# Substitutions in an antibody Fv directed at YtrA

Target, the HTH-type transcriptional repressor YtrA: MLLDTSGMKPIYIQIAEWIEAEILNGNFLPHDKVYSQYTLADMFTINPATAAKGLTLLAEEDILYSKRGLGKFVTPEAKEIIMDRRKNQTLKQLLEDVVIEAEQLKVDEQELMQLLQETIAKRKGRK

Starting Fv, numbered sequentially along each chain: VH: QVQLVQSGAEVKKPGASVKVSCKAFGYTFTKHNIHWVRQAPGQGLEWVGWILPDTGKANYAQKFQGRVTMTRDTSISTAYMELSRLRSDDTAVYYCARKDDSEGPYFIWGQGTMVTVSS VL: DIQMTQSPSSVSASVGDRVTIACRASESIDDLLNWYQQRPGKAPQLLIYAADNLKSGVPSRFSGSGSGTDFTLTINSLQPEDFATYYCQQLYSKPITFGGGTKLEIK

Predicted structure:
């Protein structure tokens, strides 16, 4: 992973997203210890405080849990939380794009719903 | 600080439904999971399920599958648990709890809601 | 499902006594075991998390120990406010499960 230093997304968010991807890919399993803030700081050449902020964000979202003095560990619900959040974000953005395009093309609500129904039916027929 | 305030006691007939509310204070509601646990009079604690407040996705213990629905309204920081087709053995205090993984993991509990099911 | 077996189911003791409560998991839960105190008519309150970490504000007469499958809550020098029911809880896997409880009664 390469960190984006352009300022578009905070570094601590990028660290959190990288850890989430490692969990999704199976590189961290439930109850595995994730990298410490110091290891992350070395890996990405960043301030340990910035890495710690990323780890804390994940603990606040119940993706990681803390053991005092031992670091942070993957929760048993982590993968489910990450997947559900990403499905919700992706689908919501795509639906917004569809509605915007429909408005520009003057497709009314009934026609849009019909197009969606036809698309769903076509996908079921091919699977 | 962190506080969960639940709706008041309910008395119901068998076959009815009950909806218990849990309003959260002192933290960002969408950042922490809400669990529901019940306790029959004189009995132990039984986990009912949990909800992700940011997406609304819920997971239920097998025993309650098909009878329980967990929802939330993020605009008022409130979680809900609805239990349908009530039976007398559903009589219990129903707790909501926030799971805290920052220090934890452990539960921070609401005060409980007594639900009485009687003919 | 991970079954939590708690013993004894009740204990009768006097102020000043030392009491030990046991909790056994049906499979390893590492140290992801919590102890709660519940007074009549009240919600459970956290005493110990992750087997042996005392929650802030909980008196030091409470202590926890164990890992894997066998865990112990110890109360040194019982006080009148300690007469309550105690529960263990595992947070290792779903479904989250609790011990059956131990009622601590005044002799």
């Amino acid at each position: 992973m390469l960190l984006d230093t352009s300022g578009m997304k905070p570094i601590y968010i990028q660290i959190a997203e990288w850890i989430e991807a490692e969990i999704l890919n199976g590189n961290f399993l439930p109850h595995d210890k994730v990298y410490s803030q110091y290891t992350l700081a070395d890996m990405f050449t960043i301030n340990p405080a910035t890495a710690a902020k990323g780890l804390t964000l994940l603990a606040e979202e119940d993706i990681l849990y803390s053991k005092r003095g031992l670091g942070k560990f993957v929760t048993p619900e982590a993968k489910e939380i990450i997947m559900d959040r990403r499905k919700n974000q992706t689908l919501k953005q795509l639906l917004e794009d569809v509605v915007i395009e429909a408005e520009q093309l003057k497709v009314d609500e009934q026609e849009l719903m019909q197009l969606l129904q036809e698309t769903i039916a076509k996908r079921k027929g091919r699977k | 600080q962190v506080q969960l305030v639940q709706s008041g006691a309910e008395v119901k007939k068998p076959g009815a439904s009950v909806k218990v509310s849990c309003k959260a204070f002192g933290y960002t509601f969408t950042k922490h999971n809400i669990h529901w646990v019940r306790q029959a009079p004189g009995q132990g604690l039984e986990w009912v399920g949990w909800i992700l407040p940011d997406t609304g996705k819920a997971n239920y213990a097998q025993k309650f599958q098909g009878r329980v629905t967990m929802t939330r309204d993020t605009s008022i920081s409130t979680a809900y648990m609805e239990l349908s087709r009530l039976r007398s053995d559903d009589t219990a205090v129903y707790y909501c709890a926030r799971k805290d993984d920052s220090e934890g993991p452990y539960f921070i509990w609401g005060q409980g809601t007594m639900v009485t099911v009687s003919s | 499902d991970i079954q939590m077996t708690q013993s004894p189911s009740s204990v009768s003791a006097s102020v000043g006594d030392r009491v030990t409560i046991a909790c056994r998991a049906s499979e390893s839960i590492d140290d992801l075991l919590n102890w709660y105190q519940q007074r009549p008519g009240k919600a459970p309150q956290l005493l110990i998390y992750a087997a042996d970490n005392l929650k802030s504000g909980v008196p030091s007469r409470f202590s926890g120990s164990g890992s894997g499958t066998d865990f112990t809550l110890t109360i040194n020098s019982l006080q009148p406010e300690d007469f309550a029911t105690y529960y263990c809880q595992q947070l290792y896997s779903k479904p989250i499960t609790f011990g059956g409880g131990t009622k601590l009664e005044i002799k």

All structures and binding effects here were predicted by a model, and experiments might show otherwise.

## 1. VH H32D + L52N

In the starting design, VH His32 in CDR-H1 rested against target Glu60, and VH Leu52 in CDR-H2 against target Ile81 and Asp84. Replacing both gave a large predicted loss, and the start remained the parent. The mutant could not be placed reliably on the target. Aspartate may have repelled Glu60, and asparagine may have given up nonpolar packing, but the two effects were not separated.

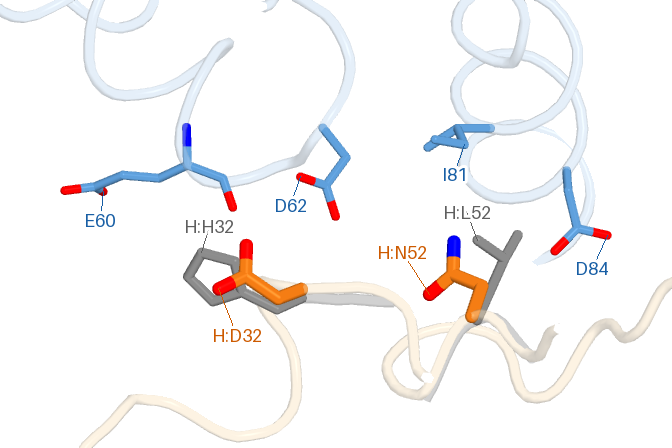
VH H32D + L52N laid onto the parent's pose, with old side chains gray, new ones orange, and target Glu60, Asp62, Ile81 and Asp84 blue. The close-ups each come from a single predicted structure, whose polar contacts are dashed; the text follows the consensus of the predictions, so the two can differ.

## 2. VL D30Y + Y92S

VL Asp30 in CDR-L1 only grazed target His31, whereas VL Tyr92 in CDR-L3 lay against that histidine and made a backbone hydrogen bond to it. The mutant was predicted to bind far more weakly, and no dependable binding geometry emerged. Losing the aromatic ring at 92 was a plausible cause, though added bulk at 30 could also have been responsible.

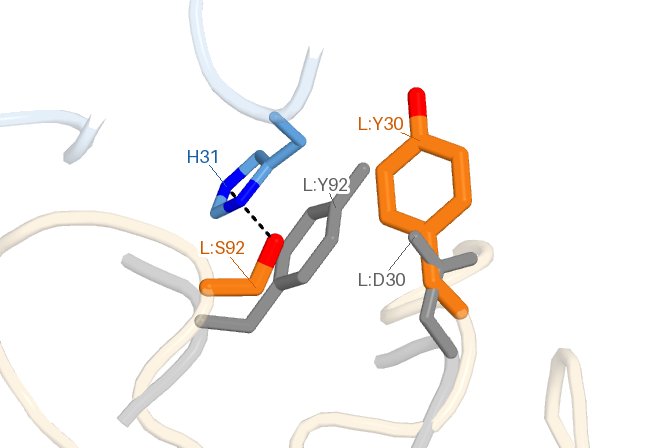
VL D30Y + Y92S beside target His31.

## 3. VL L54N

VL Leu54 in CDR-L2 had no consistent contact with the target. Asparagine left predicted binding essentially unchanged, and the parent was kept. The new residue made no lasting contact either. Elsewhere, VL Tyr49 lost its hydrogen bond to target Arg68, and VH Asn33 and Trp50 lost packing against target Asp62 and Ile81, respectively, suggesting that these contacts mattered little.

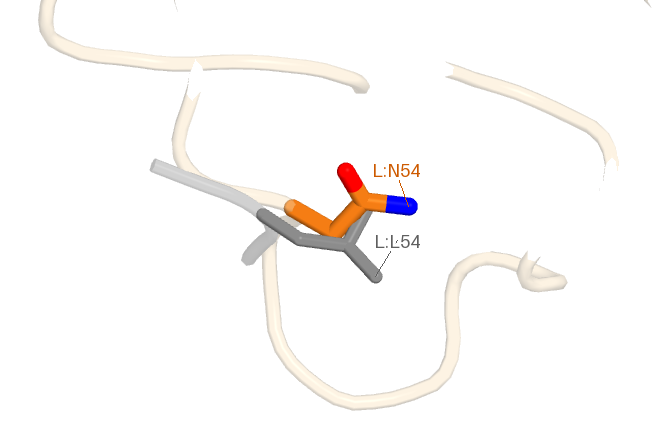
VL L54N, with no target residue near enough to draw.

## 4. VH K57R

VH Lys57 in CDR-H2 lay against target Asp84. With arginine, the modelled interaction became much weaker, and the complex was too uncertain to interpret. Because the positive charge was preserved, the broader guanidinium group may have fitted poorly, but there were no contacts to confirm this.

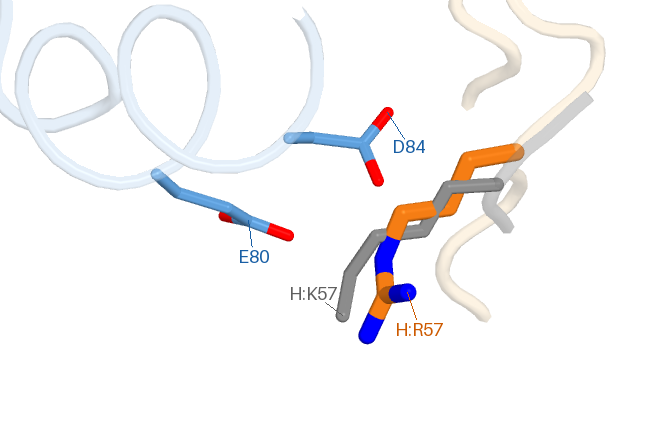
VH K57R near target Glu80 and Asp84.

## 5. VH T55S + D101I

VH Thr55 in CDR-H2 hydrogen-bonded to target Asp84 and touched both it and Asn88. VH Asp101 in CDR-H3 lay against target Asp62 and Tyr65, shared a main-chain hydrogen bond with Ser66, and sat near the like charges of Asp62 and Glu77. Together the substitutions were predicted to be neutral, and the parent stayed.

Ser55 kept the hydrogen bond to Asp84. Ile101 contacted target Ala59 and Asp62 but lost Tyr65 and Ser66, while VH His32, Asn33 and Trp50 each shed some packing. Favorable and unfavorable effects may have cancelled.

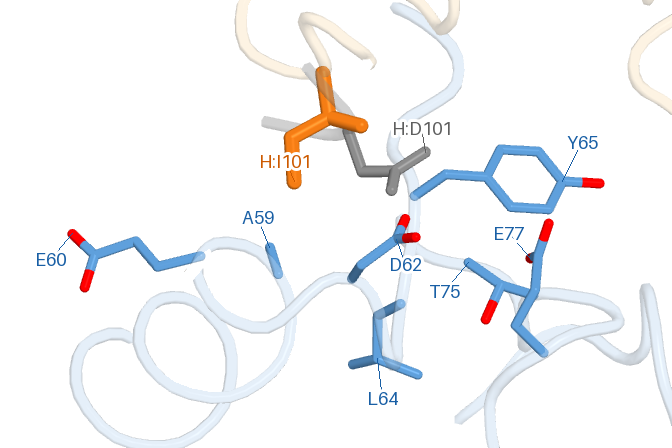
VH D101I among target Ala59, Glu60, Asp62, Tyr65 and Glu77.

## 6. VH D101G

This substitution removed the side chain of VH Asp101 from beside target Asp62, Tyr65 and Glu77. The modelled interaction held level, and glycine was not adopted. The main-chain bond to target Ser66 survived. VL Asp30 gained a salt bridge to target Lys67 and VL Leu32 reached target His31, while VH Asn33 stopped packing against Asp62. Relief from charge repulsion was perhaps offset by lost side-chain contact.

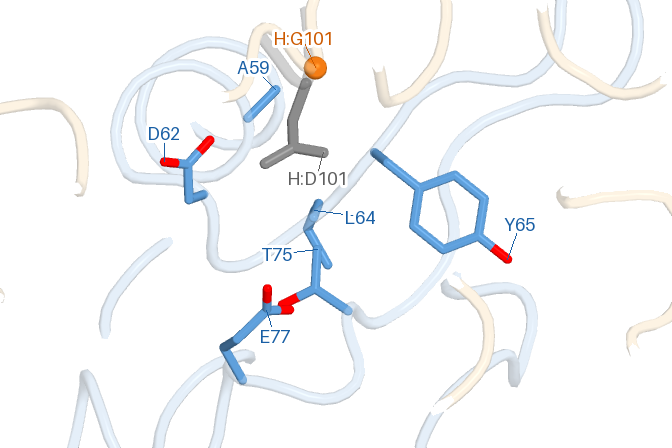
VH D101G with target Ala59, Asp62, Tyr65 and Glu77.

## 7. VH H32R + T55S

VH His32 leaned on target Glu60, and VH Thr55 engaged target Asp84 and Asn88. The pair of substitutions was predicted to boost binding, and this mutant became the parent.

Arg32 formed a salt bridge with target Asp62 and hydrogen-bonded to the backbone of Ala59 and Glu60, still resting on the latter. Ser55 bonded to Asp84 and touched Asn88. VH Lys57 gained a salt bridge to target Glu80, whereas VH Lys31 lost its own to Glu60, and VH Asn33 and Trp50 lost some packing. A cation seemed well suited to this acidic patch, but the comparison could not credit either substitution alone.

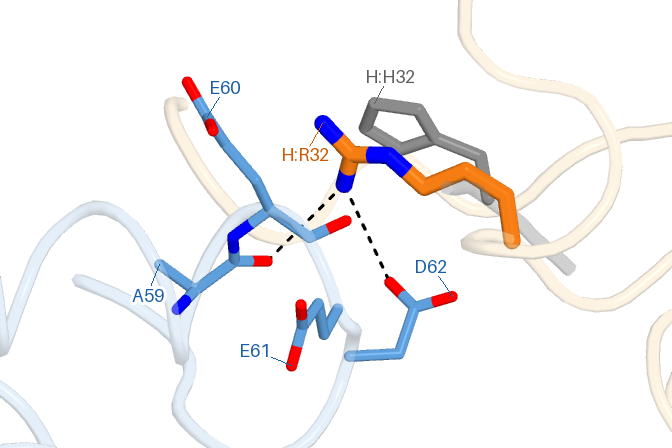
VH H32R beside target Ala59, Glu60, Glu61 and Asp62.

## 8. VH S55N

The parent's VH Ser55 hydrogen-bonded to target Asp84 and sat against Asn88. Asparagine was predicted to diminish binding sharply, leaving no trustworthy placement of the Fv. Since both serine and threonine had been accommodated, this spot on the target helix probably favored a compact hydroxyl side chain over a longer amide.

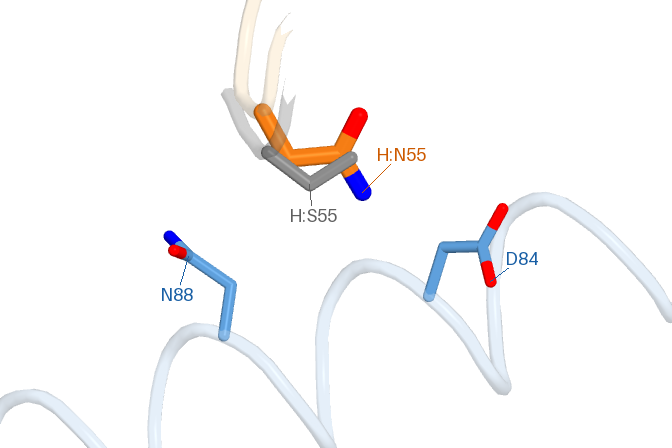
VH S55N next to target Asp84 and Asn88.

## 9. VH G104Q

VH Gly104 in CDR-H3 made only glancing contact with target Ser66. Glutamine brought a predicted loss and was dropped. It merely brushed target Ser66, Lys67 and Arg68, but its neighbors shifted. VH Arg32 stopped packing against target Glu60 and VH Asp101 left target Asp62, while VH Lys99 gained a salt bridge to Asp62 and VH Glu103 met Ser66. The loop may have relied on glycine's backbone freedom.

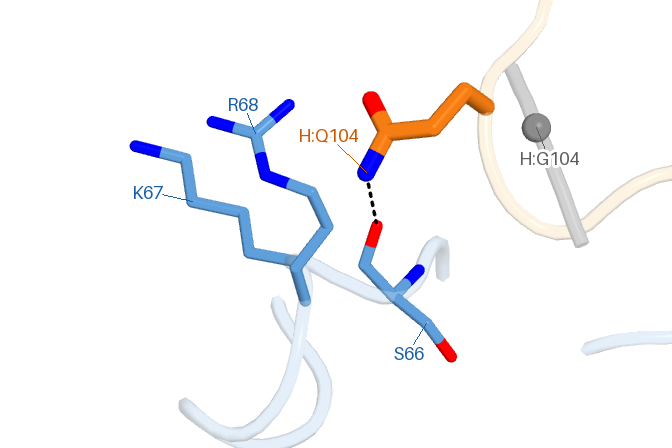
VH G104Q alongside target Ser66, Lys67 and Arg68.

## 10. VL D31E

VL Asp31 in CDR-L1 formed a salt bridge with target Lys67. Lengthening it to glutamate made no appreciable difference to predicted binding, so aspartate stayed. The salt bridge persisted, presumably because the flexible lysine could reach either acid.

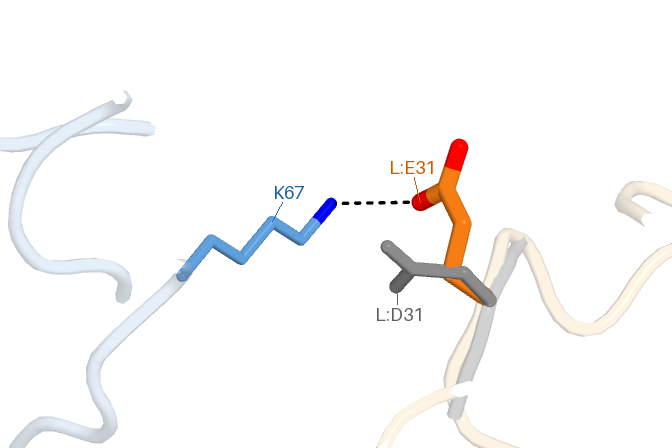
VL D31E with target Lys67.

## 11. VH D54E

VH Asp54 in CDR-H2 hydrogen-bonded to target Gln89. The mutant was predicted to bind about as tightly as the parent and was not carried forward. Glu54 gave up that bond and only skimmed target Arg85, suggesting that this peripheral contact contributed little.

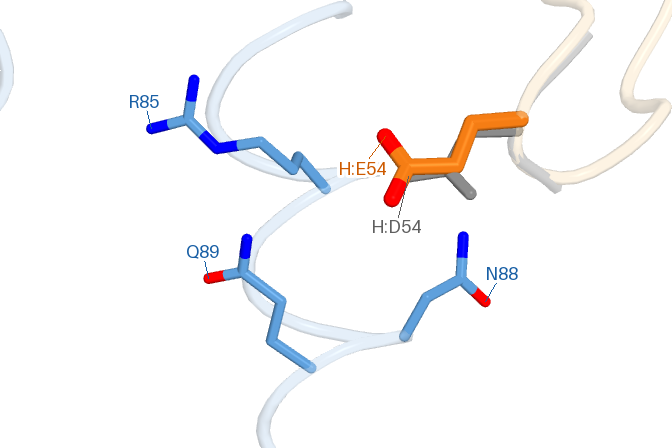
VH D54E near target Arg85, Asn88 and Gln89.

## 12. VH D101I

VH Asp101, still contacting target Asp62, Tyr65 and Ser66, was changed to isoleucine, this time as a single substitution. The modelled interaction weakened. Ile101 touched only target Glu60, and VH Ser102 lost its backbone hydrogen bond to Ser66, although VH Lys99 gained a salt bridge to Asp62.

The branched, nonpolar side chain probably disturbed the pairing of CDR-H3 with the target strand. Isoleucine had also lost the Tyr65 and Ser66 contacts in mutant 5, where the accompanying T55S may have masked the cost.

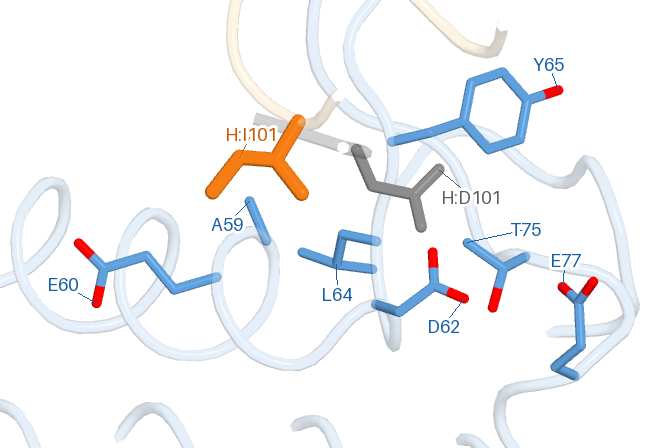
VH D101I with target Ala59, Glu60, Asp62, Tyr65 and Glu77.

## 13. VH R32H

VH Arg32, which paired with target Asp62 and bonded to the backbone of Ala59 and Glu60, was returned to histidine. Predicted binding hardly moved, and the parent kept arginine. His32 hydrogen-bonded to Asp62 and the Glu60 backbone, so either donor appeared adequate. This hinted that Ser55 had contributed to the predicted gain in mutant 7, although its contacts did not show how.

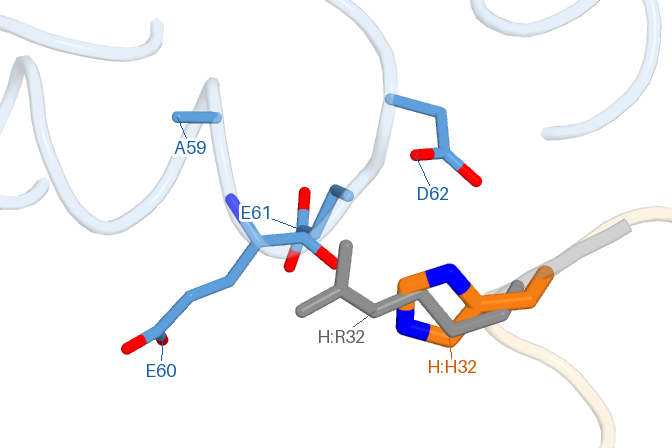
VH R32H beside target Ala59, Glu60, Glu61 and Asp62.

## 14. VH E103M

VH Glu103 in CDR-H3 scarcely reached target Ser66. Methionine produced neither a predicted gain nor a loss and was not retained. It made no persistent target contact, consistent with a side chain that played little part in the interface.

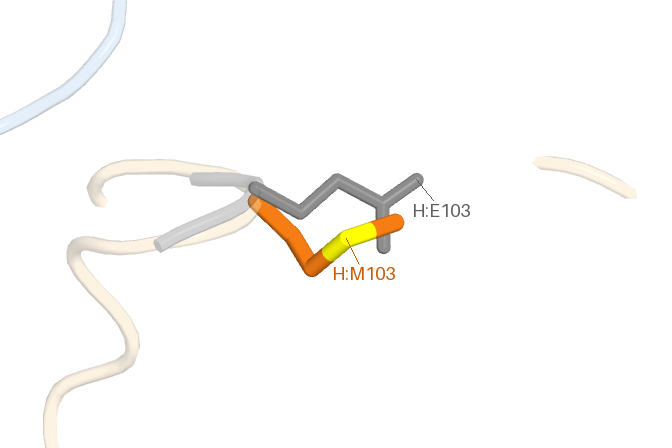
VH E103M, with no target residue close enough to show.

## 15. VH D101N

VH Asp101, lying against target Tyr65 and close to the acidic Asp62 and Glu77, was replaced by its neutral amide. The mutant was predicted to bind more tightly and became the parent.

Asn101 kept the Tyr65 packing and the main-chain bond to target Ser66, and added hydrogen bonds to Asp62 and the backbone of target Ala59. VH Arg32 released its own bond to Ala59. Unlike glycine or isoleucine, asparagine removed the charge while preserving the shape and supplying a side-chain donor, which likely explained the difference.

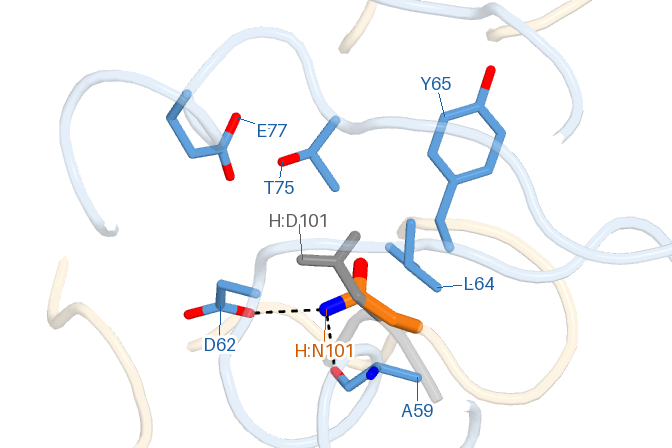
VH D101N among target Ala59, Asp62, Tyr65 and Glu77.

## 16. VH N33I

VH Asn33 in CDR-H1 engaged the target only through a backbone hydrogen bond to Asp62. Isoleucine strengthened the modelled interaction and was kept. The backbone bond remained, and the new side chain settled against target Glu77 and Ile81. It probably covered nonpolar surface, on Ile81 and the aliphatic part of Glu77, that asparagine had left unused.

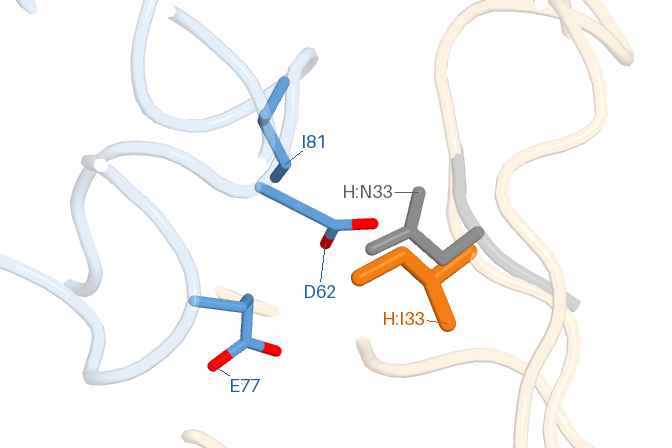
VH N33I with target Asp62, Glu77 and Ile81.

## The resulting design and the target's preferences

Mutant 16, carrying VH H32R + N33I + T55S + D101N with VL unchanged, ranked best overall. It had a confidently modelled interface and was predicted to bind far more tightly than the start.

Its sequence: VH: QVQLVQSGAEVKKPGASVKVSCKAFGYTFTKRIIHWVRQAPGQGLEWVGWILPDSGKANYAQKFQGRVTMTRDTSISTAYMELSRLRSDDTAVYYCARKDNSEGPYFIWGQGTMVTVSS VL: DIQMTQSPSSVSASVGDRVTIACRASESIDDLLNWYQQRPGKAPQLLIYAADNLKSGVPSRFSGSGSGTDFTLTINSLQPEDFATYYCQQLYSKPITFGGGTKLEIK

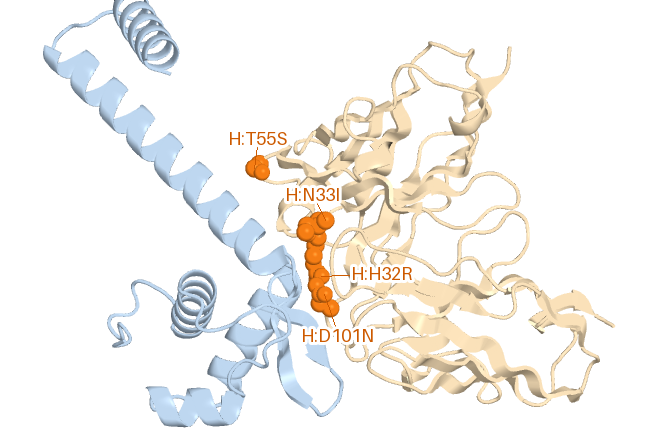
The whole final complex, with the target pale blue, the binder pale orange and side chains that differ from the start as orange spheres.

The site on YtrA was largely acidic, and the predictions favored meeting it with cations and hydrogen-bond donors. Around target Glu60 and Asp62, that meant arginine or histidine at VH 32 and asparagine at VH 101. Along the target helix from Glu77 to Asp84, they favored isoleucine at VH 33 and a small hydroxyl residue at VH 55. There, VH Lys57, VH Lys99 and VL Lys94 supplied salt bridges, VH Asn59 a hydrogen bond, and VH Trp50 and Leu52 packing. CDR-H3 held target Tyr65 and Ser66 through packing and backbone bonds, either acid at VL 31 paired with target Lys67, and VL Tyr92 covered target His31.

The predictions disfavored arginine at VH 57, asparagine at VH 55, glutamine in place of VH Gly104 and, as a single substitution, isoleucine at VH 101. They also argued strongly against VH H32D + L52N and VL D30Y + Y92S, each tested only as a pair. The substitutions tried at VL 54, VH 54 and VH 103 made little predicted difference.